The target is a hemerythrin-like domain-containing protein from the Bacteroidota/Chlorobiota group.

Target sequence: MKNKEIFSLKVKQSESPISFFEEEYSRMTDMAAALDELYWDIEKEGINTHVIKTINETVNGFYNELSALFKMEEDILFKELKQAMPEKGLADALINENANILLLFDALKNIFSENDEIRKEKDLLQAEMIALADLLQRDAVKKNNMLVHEINILLPRQKLEEMRTKLKNGQFVHA

Starting binder sequence: MTKRMKQVLYVIGAALLSQGGNEEDLDDVMDDFENGVDPEEIIEKYFSLVDNERMVAALLFLLKYFKEEMQ

This is the structural model for those sequences.
Amino acid sequence: MKNKEIFSLKVKQSESPISFFEEEYSRMTDMAAALDELYWDIEKEGINTHVIKTINETVNGFYNELSALFKMEEDILFKELKQAMPEKGLADALINENANILLLFDALKNIFSENDEIRKEKDLLQAEMIALADLLQRDAVKKNNMLVHEINILLPRQKLEEMRTKLKNGQFVHA
Amino acid sequence: MTKRMKQVLYVIGAALLSQGGNEEDLDDVMDDFENGVDPEEIIEKYFSLVDNERMVAALLFLLKYFKEEMQ
Repeated sequence: MKNKEIFSLKVKQSESPISFFEEEYSRMTDMAAALDELYWDIEKEGINTHVIKTINETVNGFYNELSALFKMEEDILFKELKQAMPEKGLADALINENANILLLFDALKNIFSENDEIRKEKDLLQAEMIALADLLQRDAVKKNNMLVHEINILLPRQKLEEMRTKLKNGQFVHA
Repeated sequence: MTKRMKQVLYVIGAALLSQGGNEEDLDDVMDDFENGVDPEEIIEKYFSLVDNERMVAALLFLLKYFKEEMQ
């Protein structure tokens, strides 16, 4: 059994901030899989009204969820990471990657507003969806590794409890 | 530059960063386009370590799209 899996189970049972973010990163992996599924839907069915509606609803929903998650990361988790590892590096890189992911979601949303050719729009949409799916998957893996190897090892229990309180008070309102 | 060209450029830039590149690599890609470098050569120069065939095909399409729209 991998060390990551043992550690994750203990964190989830305690309802720590580690387990909260681990669940969110698993959700990001699910988002990547959903974008990959939409890629194949386009390949099989082409561009039609149903596919466009599904893409728009999916992309907007994921953007909203990720925007909320990234704010909690940057306000709470990455601040603790930066304090625990005060040299430049990981926290700032993760913040920049968050911004890039959101920009790609914006790019995907805007493809249909300037549609001039149906064939070019199909290939463009699929190219952007695969790029976004790949980036989401890589980001989720990187962040989960950061949780396991940096946050849980470097932060004392008191800091983890402070983070848990901030997460509860920050309130995730699921619509 | 059209809004779609800017969007494609953002995707290319994000892919560069994801592969370990830096912010200046996007400027270098733009310089190469202005100097007539083909999209296939740009893939070799900037994306040689990408091992996902669909990602490579997607990047090549985006580069060709951008080149056609520049003309």

All structures and binding outcomes described here are computed predictions, not laboratory measurements.

## Step 1: position 61

Changing F to K at position 61 of the binder leaves predicted binding about the same. On the binder's fourth helix, F61 rests against target D123 and L124, whereas the lysine only grazes D123. Binder R4 meanwhile gains contact with target L124 and a salt bridge to E128, which may offset the loss. The starting design remains the template, the best design so far.

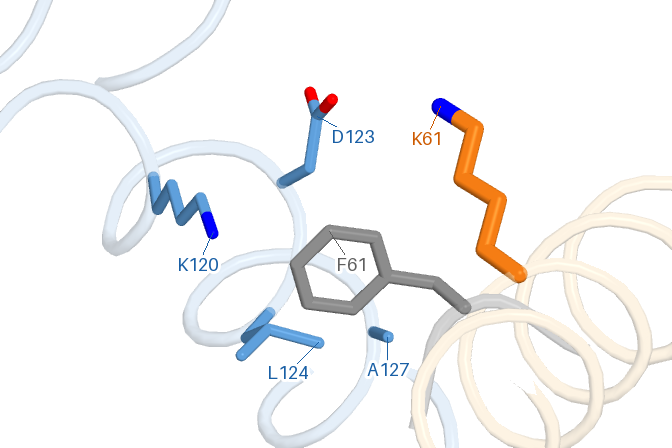
F to K at position 61 near target D123, L124 and A127, with the old side chain gray, the new one orange and target residues blue. These views use one predicted model apiece and draw its polar contacts as dashes; only those that persist from model to model count as bonds in the text.

## Step 2: position 4

With R to L at position 4, predicted binding is weaker. The arginine, on the first helix, forms salt bridges with target E114 and E121. Leucine reaches target L124 but cannot pair with acids, and this hydrophobic contact seems a poor exchange. The template keeps R4.

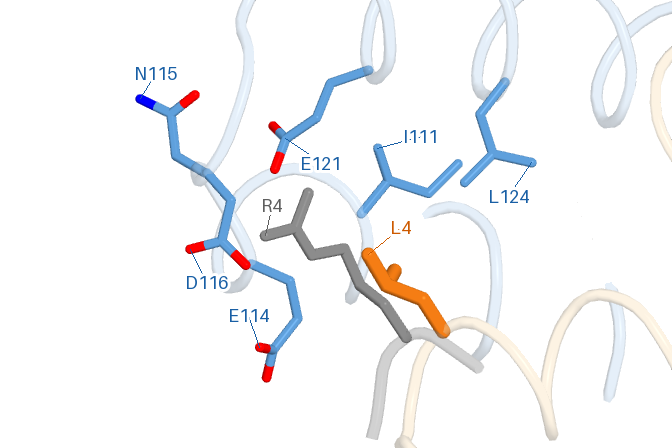
R to L at position 4, with target E114, E121 and L124.

## Step 3: positions 4, 8 and 54

Together, R to Q at position 4, V to Y at position 8 and R to Y at position 54 score far below the template and are discarded. The variant cannot be placed reliably on the target. It lacks both R4's salt bridges and the one from binder R54, on the fourth helix, to target D36. It also puts a bulky ring where V8 only brushed target L124 and E128. Any of these could be responsible.

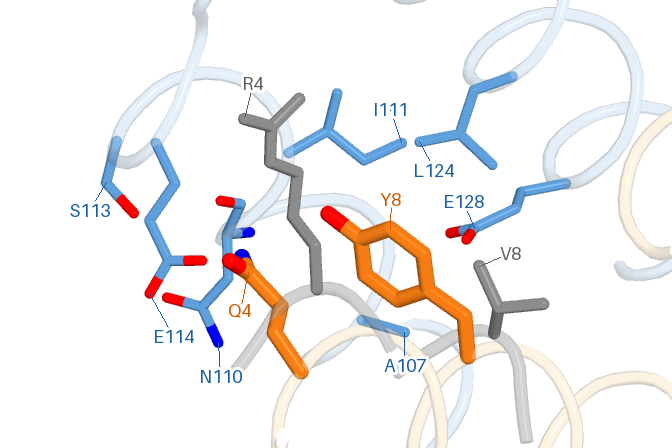
R to Q at position 4 and V to Y at position 8, laid onto the earlier design's pose near target E114, L124 and E128.

## Step 4: positions 3, 7 and 51

A variant with K to N at position 3, Q to L at position 7 and D to G at position 51 ranks lower. On the first helix, L7 keeps the glutamine's contact with target A107 and adds L104 and E128. However, N3 loses the lysine's contacts with target N110 and E114, and G51, in a loop, no longer skims R138. The losses may outweigh the gain, though the effects cannot be separated. None of the changes is kept.

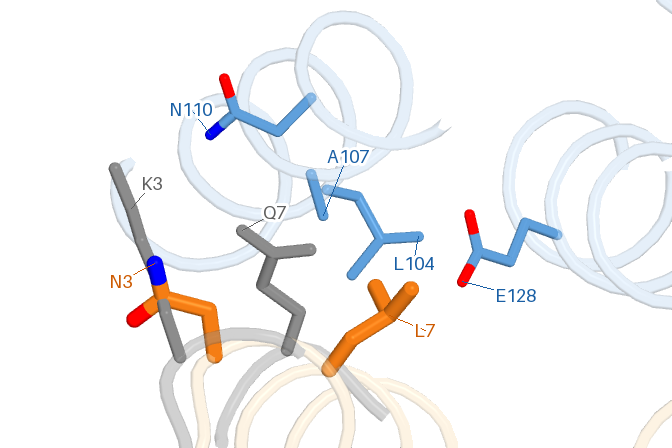
Q to L at position 7 and K to N at position 3, with the old binder laid onto the new pose, near target L104, A107 and N110.

## Step 5: positions 19, 52 and 54

Predicted binding is much weaker with Q to F at position 19, N to R at position 52 and R to Y at position 54, and the template stands. No dependable binding mode emerges. In the template, Q19 and N52 lightly touch target R138 and D134, respectively, while R54 pairs with D36 and lies against Y39, W40 and I130. Tyrosine at 54 also appears in step 3, which casts suspicion on it without isolating its effect.

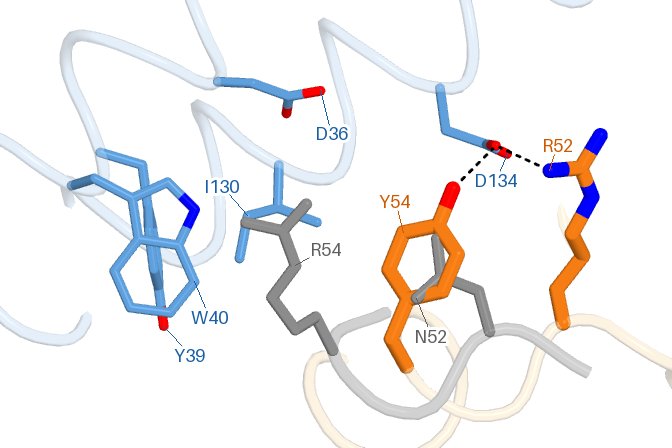
R to Y at position 54 and N to R at position 52, with target D36, Y39, W40, I130 and D134.

## Step 6: position 11

The change of V to I at position 11 ranks far lower and is dropped. V11 sits midway along the first helix, against target L104 and E128, but with isoleucine the binder's placement becomes uncertain. Since the side chain is only one carbon larger, a tight fit is a plausible explanation.

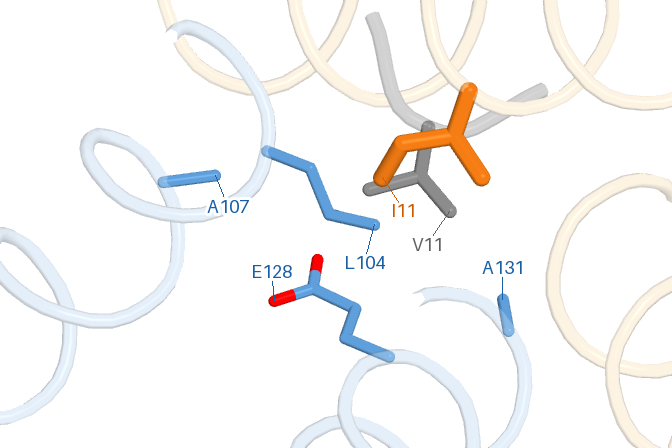
V to I at position 11, with target L104, A107, E128 and A131.

## Step 7: position 65

With Y to W at position 65, predicted binding is stronger. The tyrosine, on the fourth helix, only just reaches target L124, whereas the broader indole ring settles against it. Binder R4 also gains contacts with target L124 and E128, and binder N52 forms a hydrogen bond to target D134, although K3, V11 and R54 give up some packing. The benefit may therefore come partly from these adjustments. This variant becomes the template.

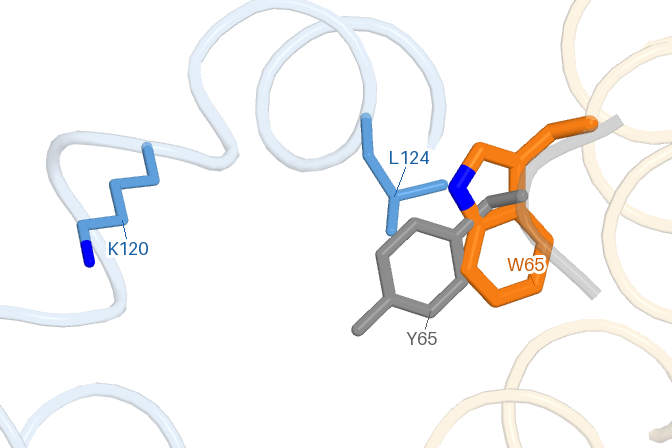
Y to W at position 65, with target K120 and L124.

## Step 8: position 3

Changing K to Q at position 3 scores below the new template, so the lysine stays. K3 now only brushes target N110, and glutamine makes no lasting contact. So small a difference explains little, though the positive charge may be useful near target E114.

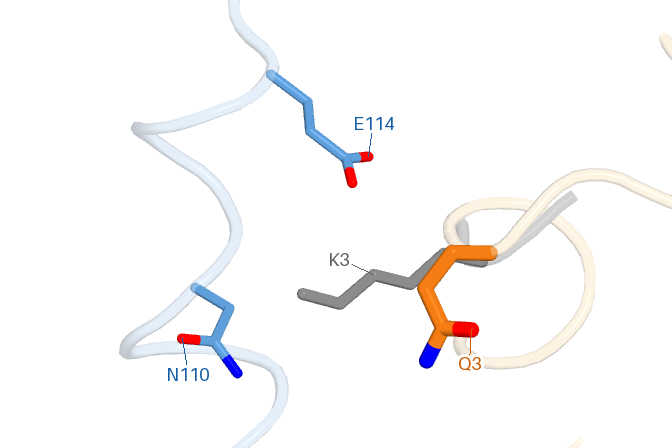
K to Q at position 3, with target N110 and E114.

## Step 9: positions 14, 55 and 61

The combination of A to L at position 14, M to R at position 55 and F to D at position 61 ranks far lower and is set aside. The complex is no longer modelled with confidence. L14 adds bulk where alanine skimmed target N100, L104 and L135. R55 puts a charge where methionine lay against target A131, D134 and L135, and D61 brings an acid close to target D123. Crowding, a buried charge or repulsion could each contribute.

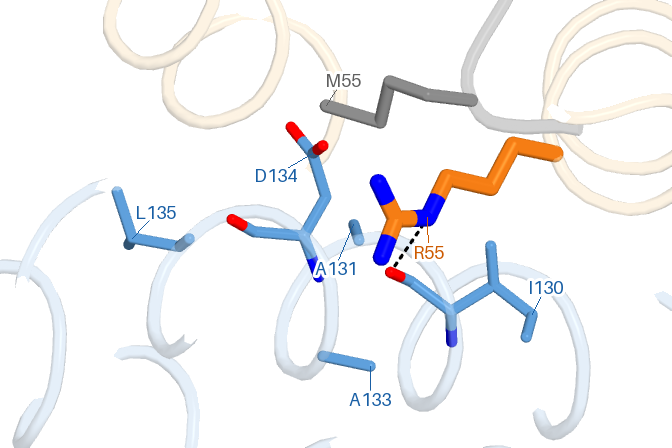
M to R at position 55, with target A131, D134 and L135.

## Step 10: position 48

With S to G at position 48, predicted binding is much weaker, and the template retains its serine. Neither residue at this loop position stays in touch with the target, so the contacts do not explain the result. Glycine may loosen the loop ahead of the fourth helix.

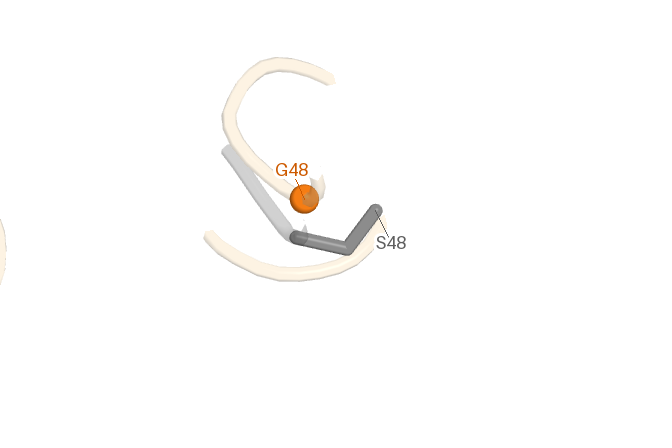
S to G at position 48, with no target residue close enough to be drawn.

## Step 11: positions 4, 18 and 55

Combining R to K at position 4, S to W at position 18 and M to L at position 55 scores below the template. K4 keeps the salt bridge to target E121 but loses the one to E128, along with packing against I111 and L124. W18 leans on target L135 and R138 more fully than serine does, while L55 no longer reaches L135. Binder D51 and N52 also lose their polar links to target R138 and D134. The larger ring apparently does not make up for these losses, and the template is unchanged.

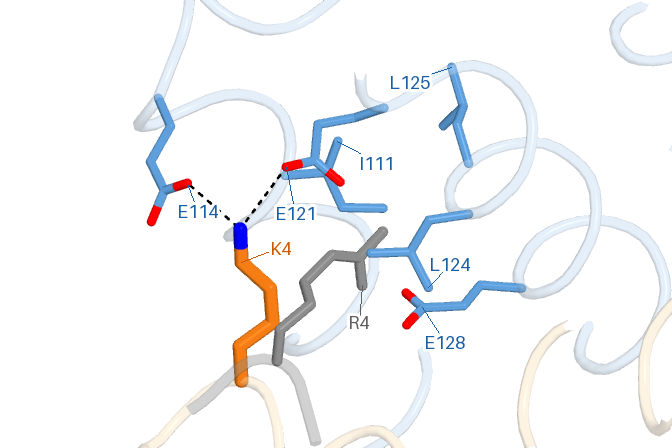
R to K at position 4, with target I111, E121, L124 and E128.

## Step 12: position 65

The single change of W to K at position 65 ranks lower and is not adopted. Lysine trades the ring's contact with target L124 for a salt bridge to E121. The binder moves on the target, and its R4 lets go of both E121 and L124. The new bridge thus seems to replace an existing one while packing around L124 is lost.

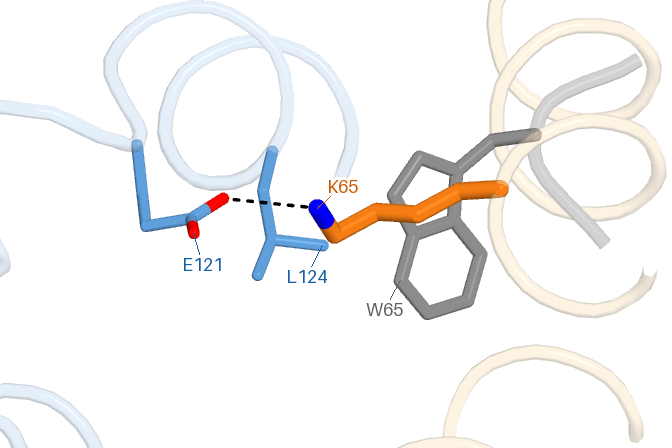
W to K at position 65, with target E121 and L124.

## Step 13: positions 5, 14 and 65

With M to K at position 5, A to Q at position 14 and W to K at position 65, predicted binding is stronger. Q14 forms a hydrogen bond to target N100, which alanine's methyl group cannot do. K65 now both pairs with target E121 and lies along L124, while position 5 stays clear of the target. The binder again moves: R4 leaves target I111, E121 and L124 for A107, Q7 meets L103, and V8 meets L104.

Since K65 alone ranks lower, the improvement requires one or both of the other changes. The hydrogen bond makes Q14 the likelier contributor, but it is not tested apart from K5. All three changes pass into the template.

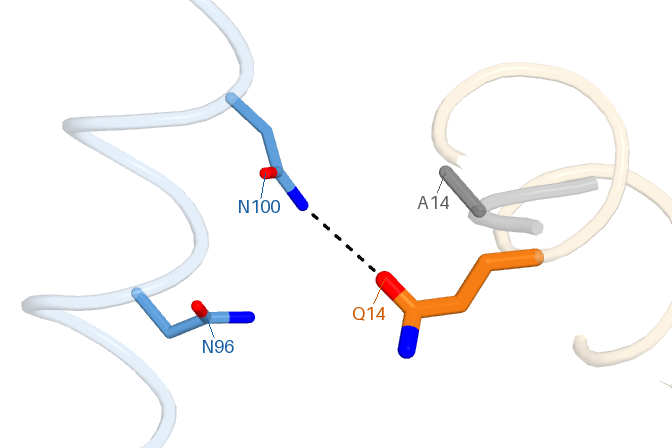
A to Q at position 14, with the old binder laid onto the new pose, near target N96 and N100.

## Step 14: position 40

Changing E to D at position 40 makes no clear difference to predicted binding. This residue on the third helix has no persistent target contact in either form, and the charge is preserved. The template keeps E40.

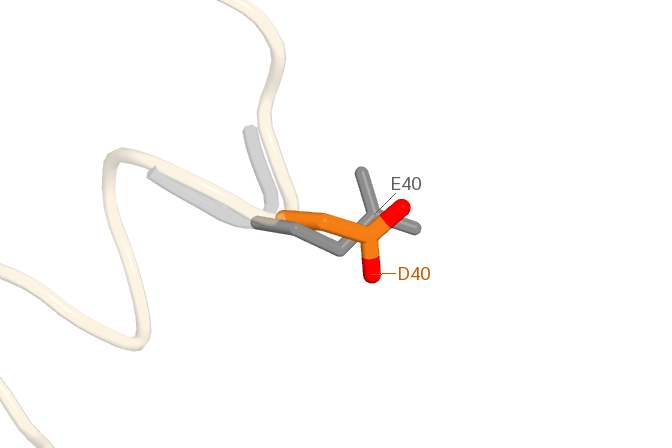
E to D at position 40, with no target residue close enough to be drawn.

## Step 15: position 7

The variant with Q to N at position 7 ranks level with the template and does not replace it. The shorter amide still rests on target L103, which binder V11 now also touches. Either amide appears to serve here.

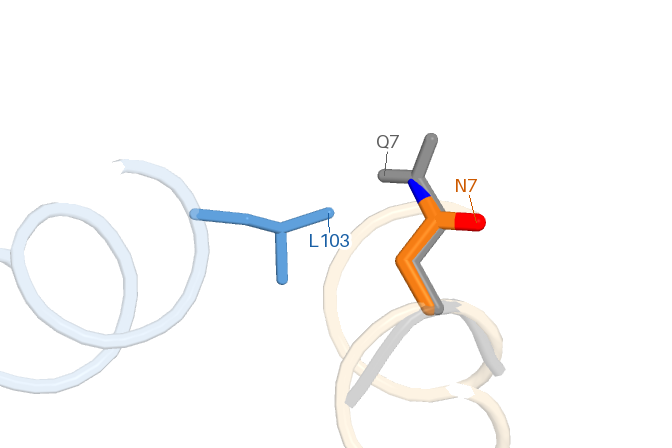
Q to N at position 7, with target L103.

## Step 16: positions 4, 7 and 58

Together, R to Y at position 4, Q to M at position 7 and A to V at position 58 score far below the template and are rejected. The prediction settles on no reliable arrangement. In the template, these positions meet target A107, L103 and A127, respectively. Valine may crowd the close approach of binder A58 to target A127, but the other two changes could also be responsible.

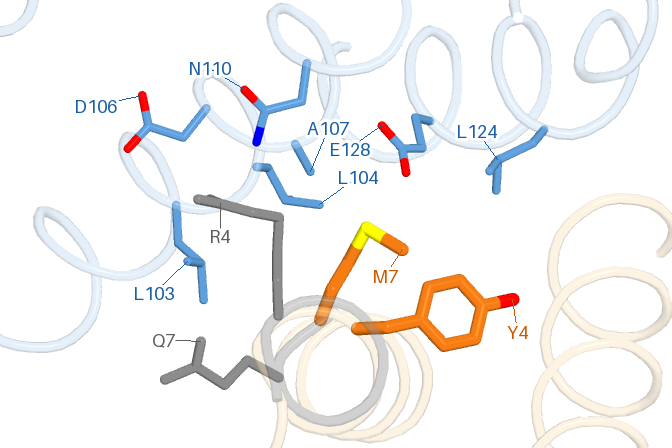
R to Y at position 4 and Q to M at position 7, with target L103, L104 and A107.

## What the predictions favor

The best design comes from step 13. It differs from the start by K5, Q14 and K65, and ranks far higher, with a confidently modelled interface.

Final binder sequence: MTKRKKQVLYVIGQALLSQGGNEEDLDDVMDDFENGVDPEEIIEKYFSLVDNERMVAALLFLLKKFKEEMQ

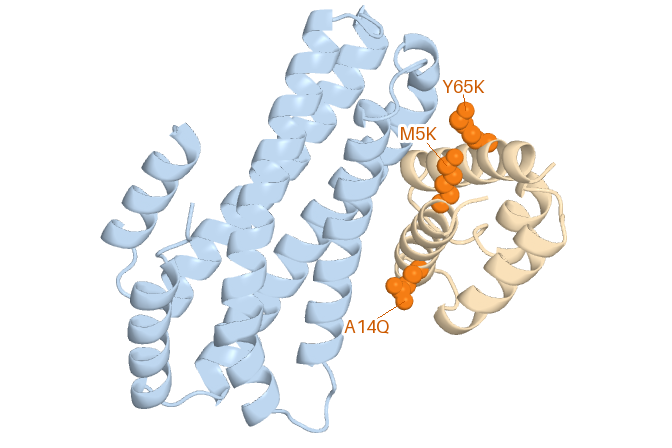
The final complex, with the target pale blue, the binder pale orange and side chains that differ from the start as orange spheres.

The predictions favor two binder helices that lay compact nonpolar side chains on the target's helices. On the first, V8 and V11 cover target L104, I12 meets A131 and A15 meets L135. On the fourth, M55 lies against target A131, A58 and L62 against A127, and F61 against D123 and L124, although lysine is tolerated at 61.

Polar groups surround this core. Binder Q14 hydrogen-bonds to target N100, Q19 to D134 and R138, and N52 to D134, while R54 pairs with D36 and lies along Y39 and I130. Position 7 accepts either amide beside target L103. At position 65, tryptophan is favored over tyrosine for covering target L124, while lysine, which reaches E121, is part of a better design only alongside K5 and Q14.

The single changes to avoid, each judged in the template of its time, are isoleucine at 11 and glycine at 48 above all, followed by leucine at 4 and glutamine at 3. Every variant that replaces R4 or R54 ranks lower, though mostly in combination with other changes, so the predictions favor keeping both arginines.